Side-chain changes in a minibinder against a bacterial methylase

The target was a bacterial methylase with the sequence: MTPDVVVASELFTIQGANIYHFGVLSSSIHMAWVRSVCGRLESRYRYSAGIVYNNFPWPQNLTDKQRLTIEIAAQAVLDARAKYPDSSLADLYDPLTMPPELVKAHHKLDAAVDAAYSKKKFSGDSDRVAFLFELYQQLTSPLTQM

The starting minibinder had the sequence: QNPKLEKSDKSLEDYGFDSKKASVQYPVFKITIEDENGDRWDVNIIIELFPNKKLQLIKIKVTTIYKKIKDQ

A model of the two together, with the target as the first chain:
Amino acid sequence: MTPDVVVASELFTIQGANIYHFGVLSSSIHMAWVRSVCGRLESRYRYSAGIVYNNFPWPQNLTDKQRLTIEIAAQAVLDARAKYPDSSLADLYDPLTMPPELVKAHHKLDAAVDAAYSKKKFSGDSDRVAFLFELYQQLTSPLTQM
Amino acid sequence: QNPKLEKSDKSLEDYGFDSKKASVQYPVFKITIEDENGDRWDVNIIIELFPNKKLQLIKIKVTTIYKKIKDQ
């Protein structure tokens, strides 16, 4: 008989990564990608974070100023979390208990990451995901790999 | 170049992370799926990001919790 609760855990490393990469991975556009790809999962393959991460389209043609803006915003998220060392991450990210400083830090991070992808503001997560799938196709198309 | 994700069999302590709960950073999200039998599941995907500036790496722990949705 199948159990009513199933838990799976996997560990991965990203070598050569810094605060910029943490910022992008913690942003709304990355989370929208994860939610969309996981919502399309087949049972065996779509629950792997490796598959989701390896297909994630990163910002292209990143300027030094864009990178620095993301890094500063990402550090602000870490600094805001550090003010609540006795709180679990689940509590910090619960909409009912999320500290206002953490909310503001994430809004700044999301804006910085969105701007690294597009000059136009995204209207929401559906728009972010649509943009990312178009970018993914550009990066993996043989015609654009010349 | 974008950094490559690699599967790891080393523990968090092997990378010098404190396994205590405080200061661990991750986003959390939840989805609902339907399996081939028509059963519906709440799926919580917890992505824990452990940056280590000294080693220039990020450790990612992904925990997926499937809870079957029972009618009534």

All structures and outcomes described here were predicted by computation, and none was measured.

Given N2R, binding was predicted to improve. In a loop near the binder's N terminus, Asn2 had rested on target Trp58. Arginine kept that contact, reached target Tyr53 and Asn54, and hydrogen-bonded to the backbone of Asn54 and Phe56. The larger side chain presumably covered this partly aromatic patch better, and the change was kept.

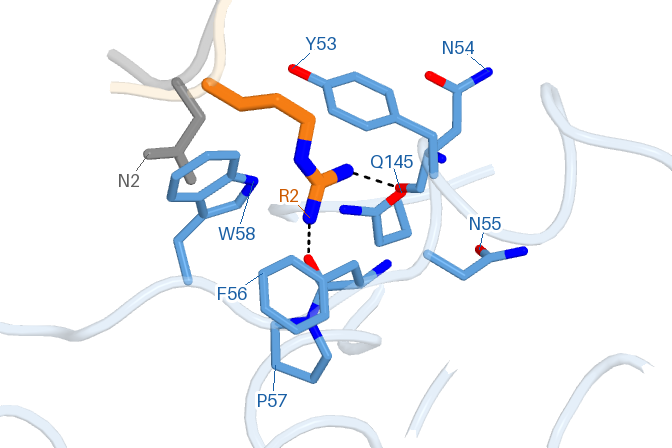
N2R beside target Tyr53, Asn54, Phe56 and Trp58, with the old side chain gray, the new one orange and the target's residues blue. Only one of the repeated predictions is pictured each time, with dashes for its possible hydrogen bonds; the text counts only contacts that most of the models share.

E6R+F29V was predicted to make no difference to binding and was set aside. Binder strand position 6 still paired with target Thr13 through the backbone, and valine, like the larger Phe29, lay against target Val34 and Arg35.

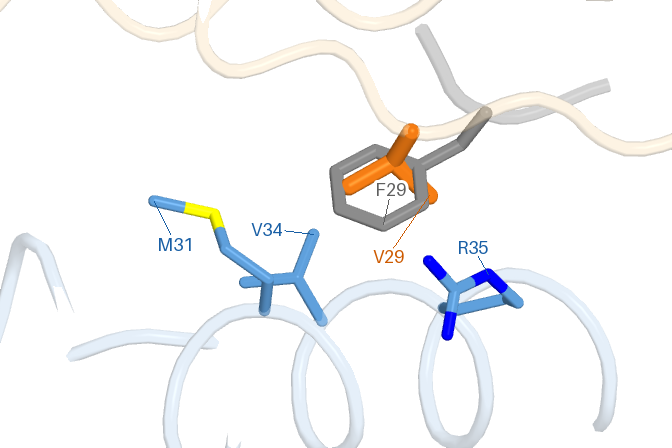
F29V with target Met31, Val34 and Arg35.

The computed binding call for P3L+V28Q was no change. Leucine preserved the contacts of the binder's loop proline with target Ile14, Ala17 and His21, while loop position 28, which had only grazed target Arg35, found no lasting partner.

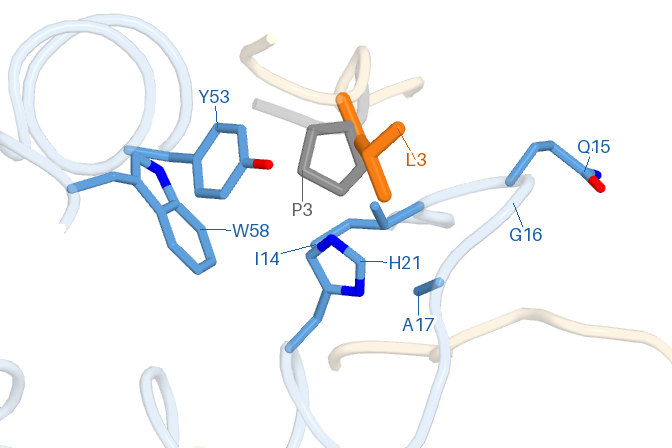
P3L among target Ile14, Ala17, His21 and Tyr53.

Against the best design so far, the L57Y+I58V variant lost heavily on predicted affinity. Both positions lay in a binder strand paired with the target's backbone, Leu57 touching target Thr13 and Gln15, and Ile58 touching Ala17, His21 and Phe22. The variant could not be placed reliably on the target, so neither change could be singled out, and both were discarded.

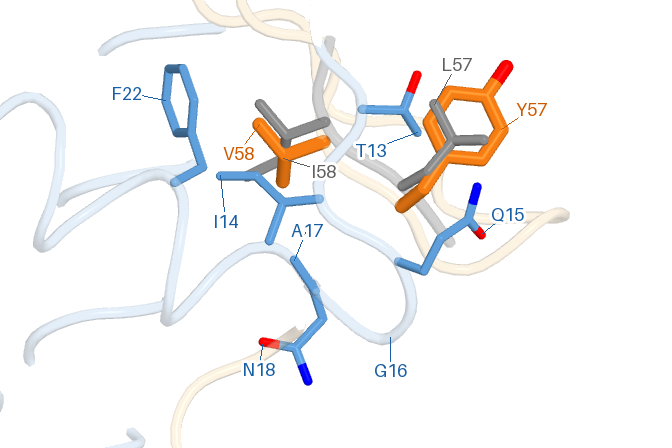
L57Y+I58V with target Thr13 to Asn18 and Phe22.

Had the binder taken on I33W+P51R, the expected result would have been a loss of binding. At these strand positions, tryptophan exchanged target Tyr45 for Ser43, while arginine kept target Phe22 but traded Leu78 for Ile19. A charge may have been unwelcome among such hydrophobic residues, although the tryptophan could equally have been responsible.

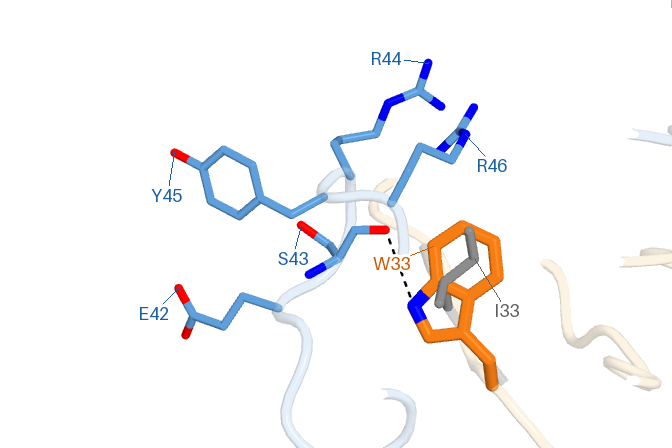
I33W beside target Glu42 to Arg46.

With R2K, the model expected unaltered binding, and arginine stayed. Lysine, also long and positive, covered target Tyr53, Asn54 and Trp58 but lacked the hydrogen bond to Phe56, suggesting that this bond was dispensable.

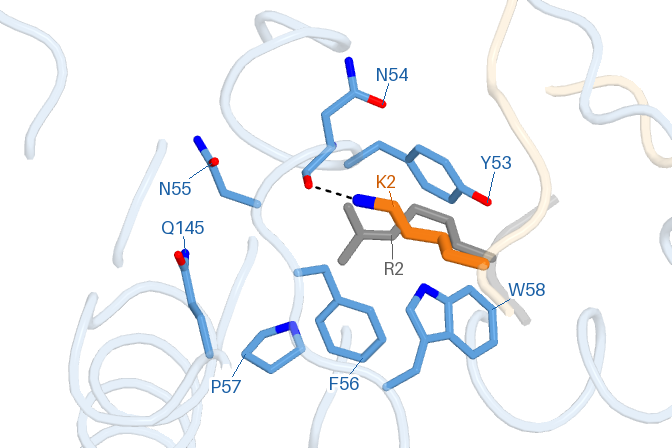
R2K with target Tyr53, Asn54, Phe56 and Trp58.

Q25M+K59L was predicted to improve binding, and both strand changes were carried forward. Binder Gln25 had lain against target Ser26 and Met31, whereas methionine only brushed Tyr93. Leucine at 59 retained target Leu11 but gave up lysine's hydrogen bond to Thr13, and binder Tyr15 settled onto both of those residues. A more hydrophobic cluster around target Leu11 may have helped, but neither change was tested alone.

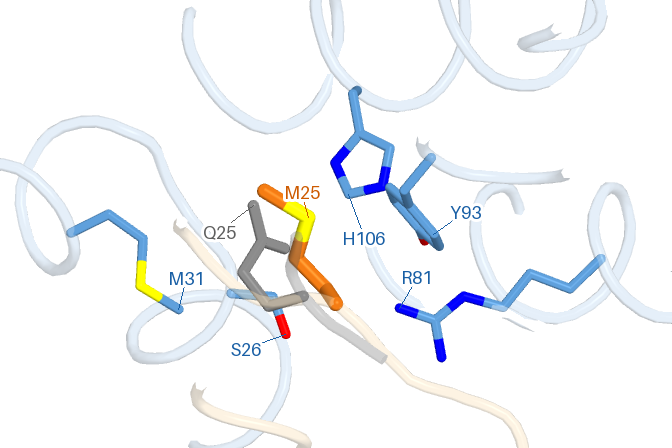
Q25M with target Ser26, Met31 and Tyr93.

For L5A+I31V, the modelled binding call was a loss, and the pair was dropped. Leu5, in the binder's first strand, had touched target Phe12, Ala49 and Tyr53. Alanine kept only Tyr53 of these, adding a backbone hydrogen bond to Asn54, and binder Arg2 lost its packing against both. Position 31 shifted from target Tyr45 to Arg35. Reduced cover of the aromatic residues was a plausible cause, though the two changes were not separated.

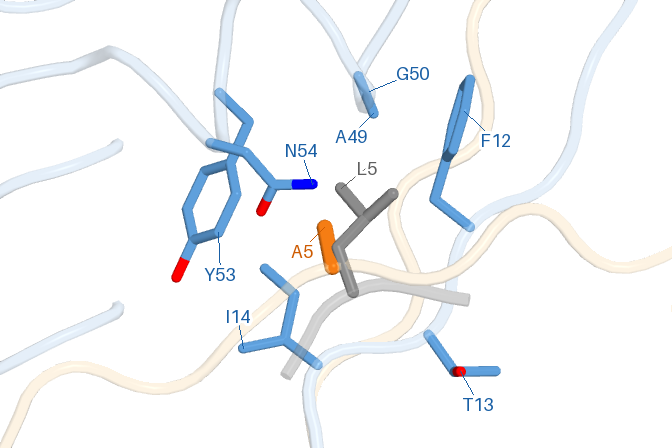
L5A among target Phe12, Ala49, Tyr53 and Asn54.

The K21R+I47L variant tied with the best design so far on predicted affinity. Where the binder's loop lysine had skimmed target Pro85, arginine hydrogen-bonded to the backbone of Tyr84, Pro85 and Ser87. Leucine at strand position 47 kept target Tyr47 but lost Val34. The effects may have cancelled, or both may have been small.

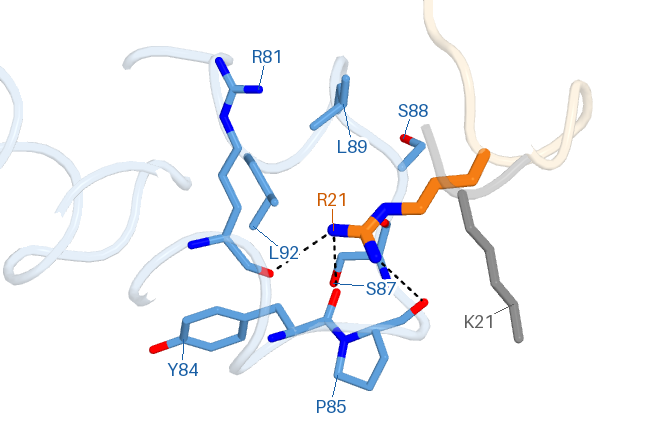
K21R near target Tyr84, Pro85 and Ser87, with the old binder laid onto the new pose.

Adopting K21W would have left modelled binding unchanged. Tryptophan made only glancing contact with target Arg81 and Leu89, so its large ring apparently found little surface to bury.

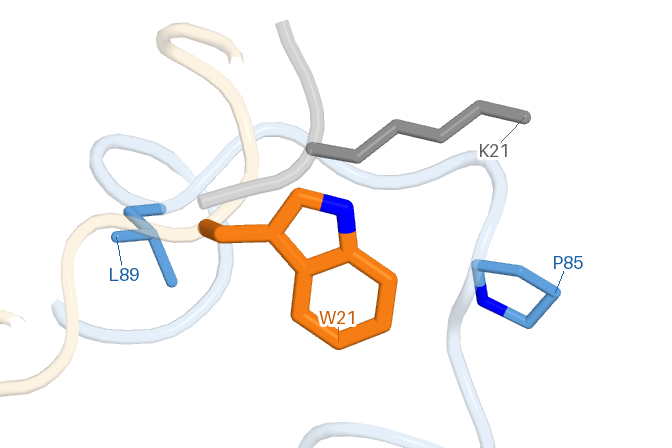
K21W with target Pro85 and Leu89.

Given I31Y+T64M, the model expected much the same binding. Binder position 31 moved from target Tyr45 to Glu42. Methionine at strand position 64 preserved the backbone pairing with target Ala8 and added contact with Tyr47, without evident benefit.

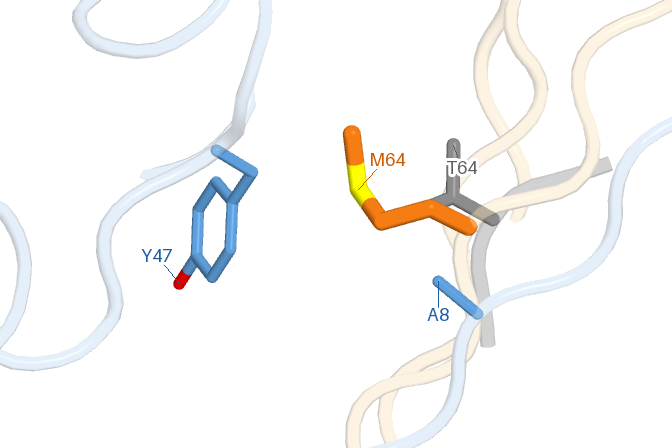
T64M with target Ala8 and Tyr47.

A22P+P51I was predicted to strengthen binding and became the best design so far. Binder Pro51 had touched target Phe22 and Leu78, and isoleucine extended this to Asn18 and Ile19, with binder Lys53 also meeting Ile19. Loop position 22, previously without a steady partner, just reached target Arg81. Fuller hydrophobic packing at 51 was one likely explanation, although proline might also have stiffened the loop.

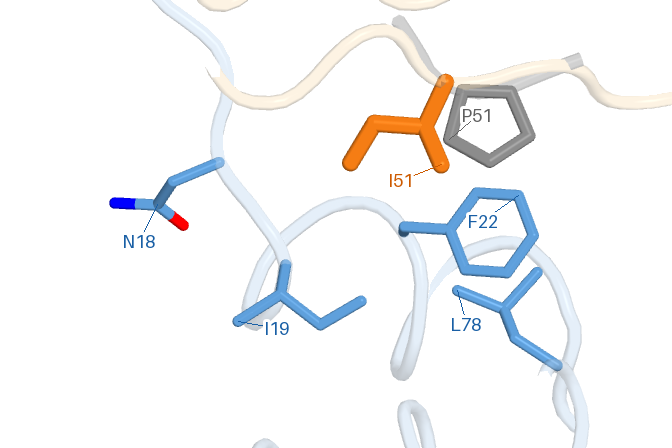
P51I among target Asn18, Ile19, Phe22 and Leu78.

The predicted call for R2I+I33M was no change in binding. Isoleucine at 2 kept only target Trp58, losing arginine's hydrogen bonds, and methionine at 33 loosened the contact with target Tyr45. The contacts did not explain the tie, which cautioned against crediting arginine's earlier gain to its charge or hydrogen bonds.

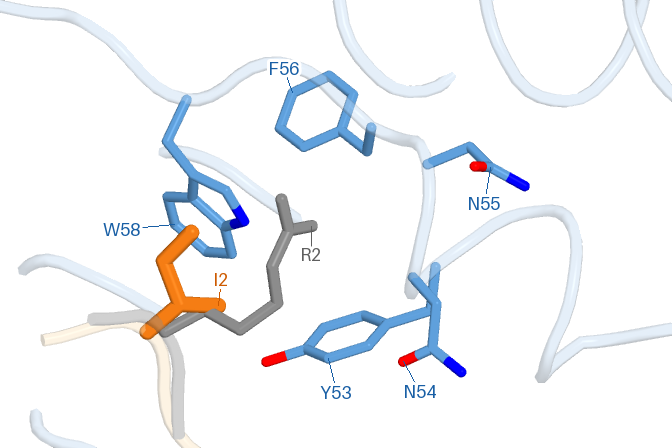
R2I with target Tyr53, Asn54, Phe56 and Trp58.

Against the best design so far, S8I+I51F drew level on computed affinity. Binder loop position 8 kept its backbone bond to target Leu11 and added contact with Thr13. Phenylalanine at 51 met the same target residues as isoleucine, suggesting that this patch accepted either hydrophobic shape.

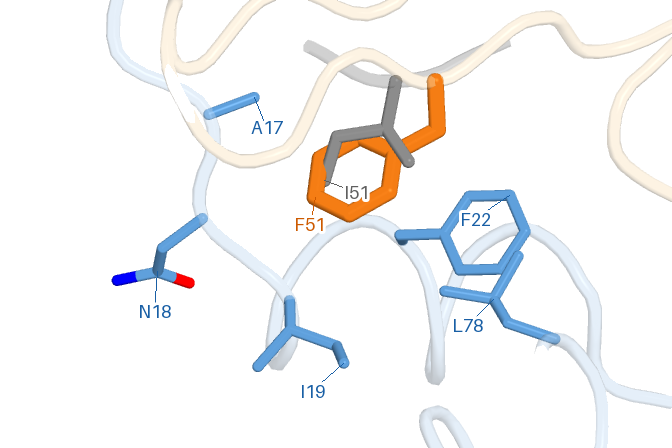
I51F among target Asn18, Ile19, Phe22 and Leu78.

Had the binder acquired P27E+Q56N, no change in binding would have been expected. Loop position 27 gained a backbone hydrogen bond to target Arg35. Strand position 56 held target Gly16 and Ala17 through its main chain, which shortening the side chain left intact.

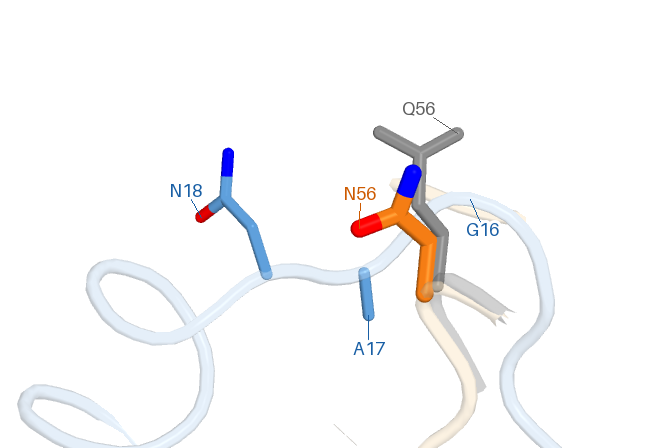
Q56N beside target Gly16, Ala17 and Asn18.

With I31L, the model expected unaltered binding. Binder Ile31 by then only grazed target Cys38, and leucine made no stable contact, consistent with a position at the margin of the interface.

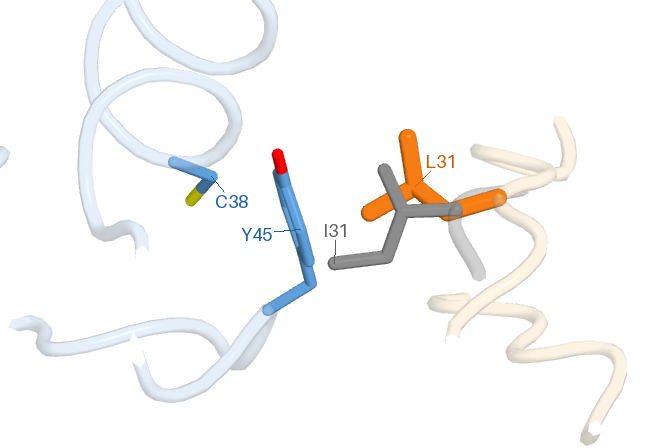
I31L with target Cys38 and Tyr45.

V24I+M25Q had no predicted effect on binding. Isoleucine at strand position 24 reached beyond target Phe22 to Ser26, Tyr93 and His106, while the restored glutamine kept target Leu89 but lost Tyr93. Either methionine had mattered little, or its enlarged neighbour made up for its removal.

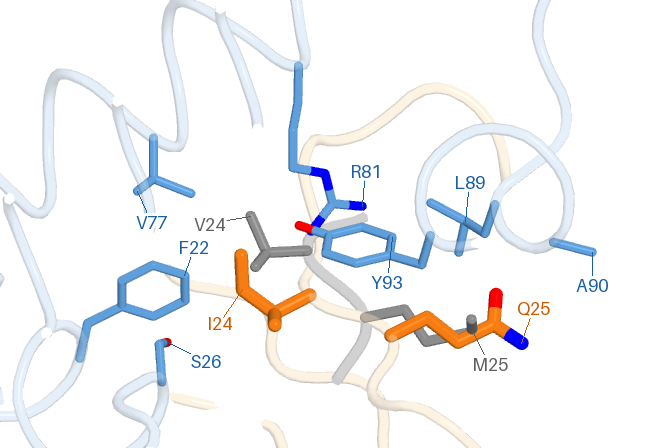
V24I+M25Q with target Phe22, Ser26, Leu89 and Tyr93.

The computed call for L49Y was unchanged binding. At this strand position, tyrosine kept leucine's contacts with target Phe22 and Leu25 and exchanged Ser26 for Met31, apparently an even trade on a largely hydrophobic helical surface.

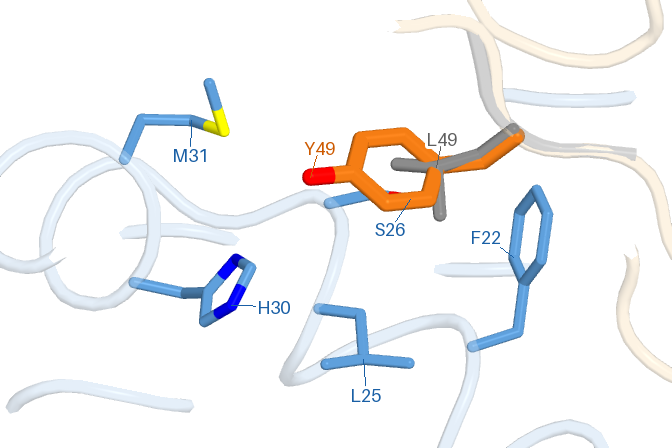
L49Y among target Phe22, Leu25, Ser26 and Met31.

The best design overall carried N2R+A22P+Q25M+P51I+K59L and none of the changes that had merely tied. It was predicted to bind far better than the starting design, with a confidently modelled interface, and had the sequence: QRPKLEKSDKSLEDYGFDSKKPSVMYPVFKITIEDENGDRWDVNIIIELFINKKLQLILIKVTTIYKKIKDQ

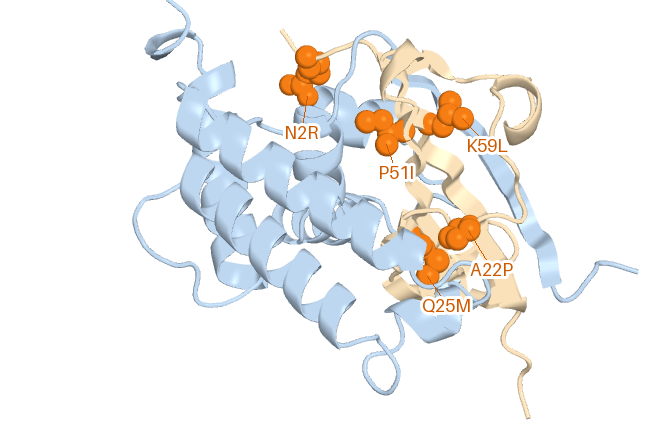
The final complex, with the target pale blue, the binder pale orange and the side chains that differ from the start as orange spheres.

Taken together, the predictions favored a binder that paired its backbone with the target's, through binder positions 6 and 8 along target Thr13 and Leu11, and through alternate positions from 56 to 68 along the target stretch from Ala17 to Asp4. Around this framework they favored hydrophobic side chains: leucine at 5 against target Phe12 and Tyr53, isoleucine at 58 against target His21 and Phe22 with leucine beside it at 57, leucine or tyrosine at 49 against target Phe22 and Leu25, and isoleucine or phenylalanine at 51 against target Ile19, Phe22 and Leu78. At binder position 2, beside target Trp58, arginine was preferred to asparagine, although lysine and, in a paired variant, isoleucine served as well. Binder Met25 and Leu59 were supported only as a pair, as were Pro22 and Ile51.

Extra contacts at binder positions 21, 27 and 64 brought no predicted gain in the variants that made them. What the predictions disfavored, each time as a pair, was trimming binder Leu5 and Ile31, placing a charge at 51 along with tryptophan at 33, and above all enlarging Leu57 while shortening Ile58.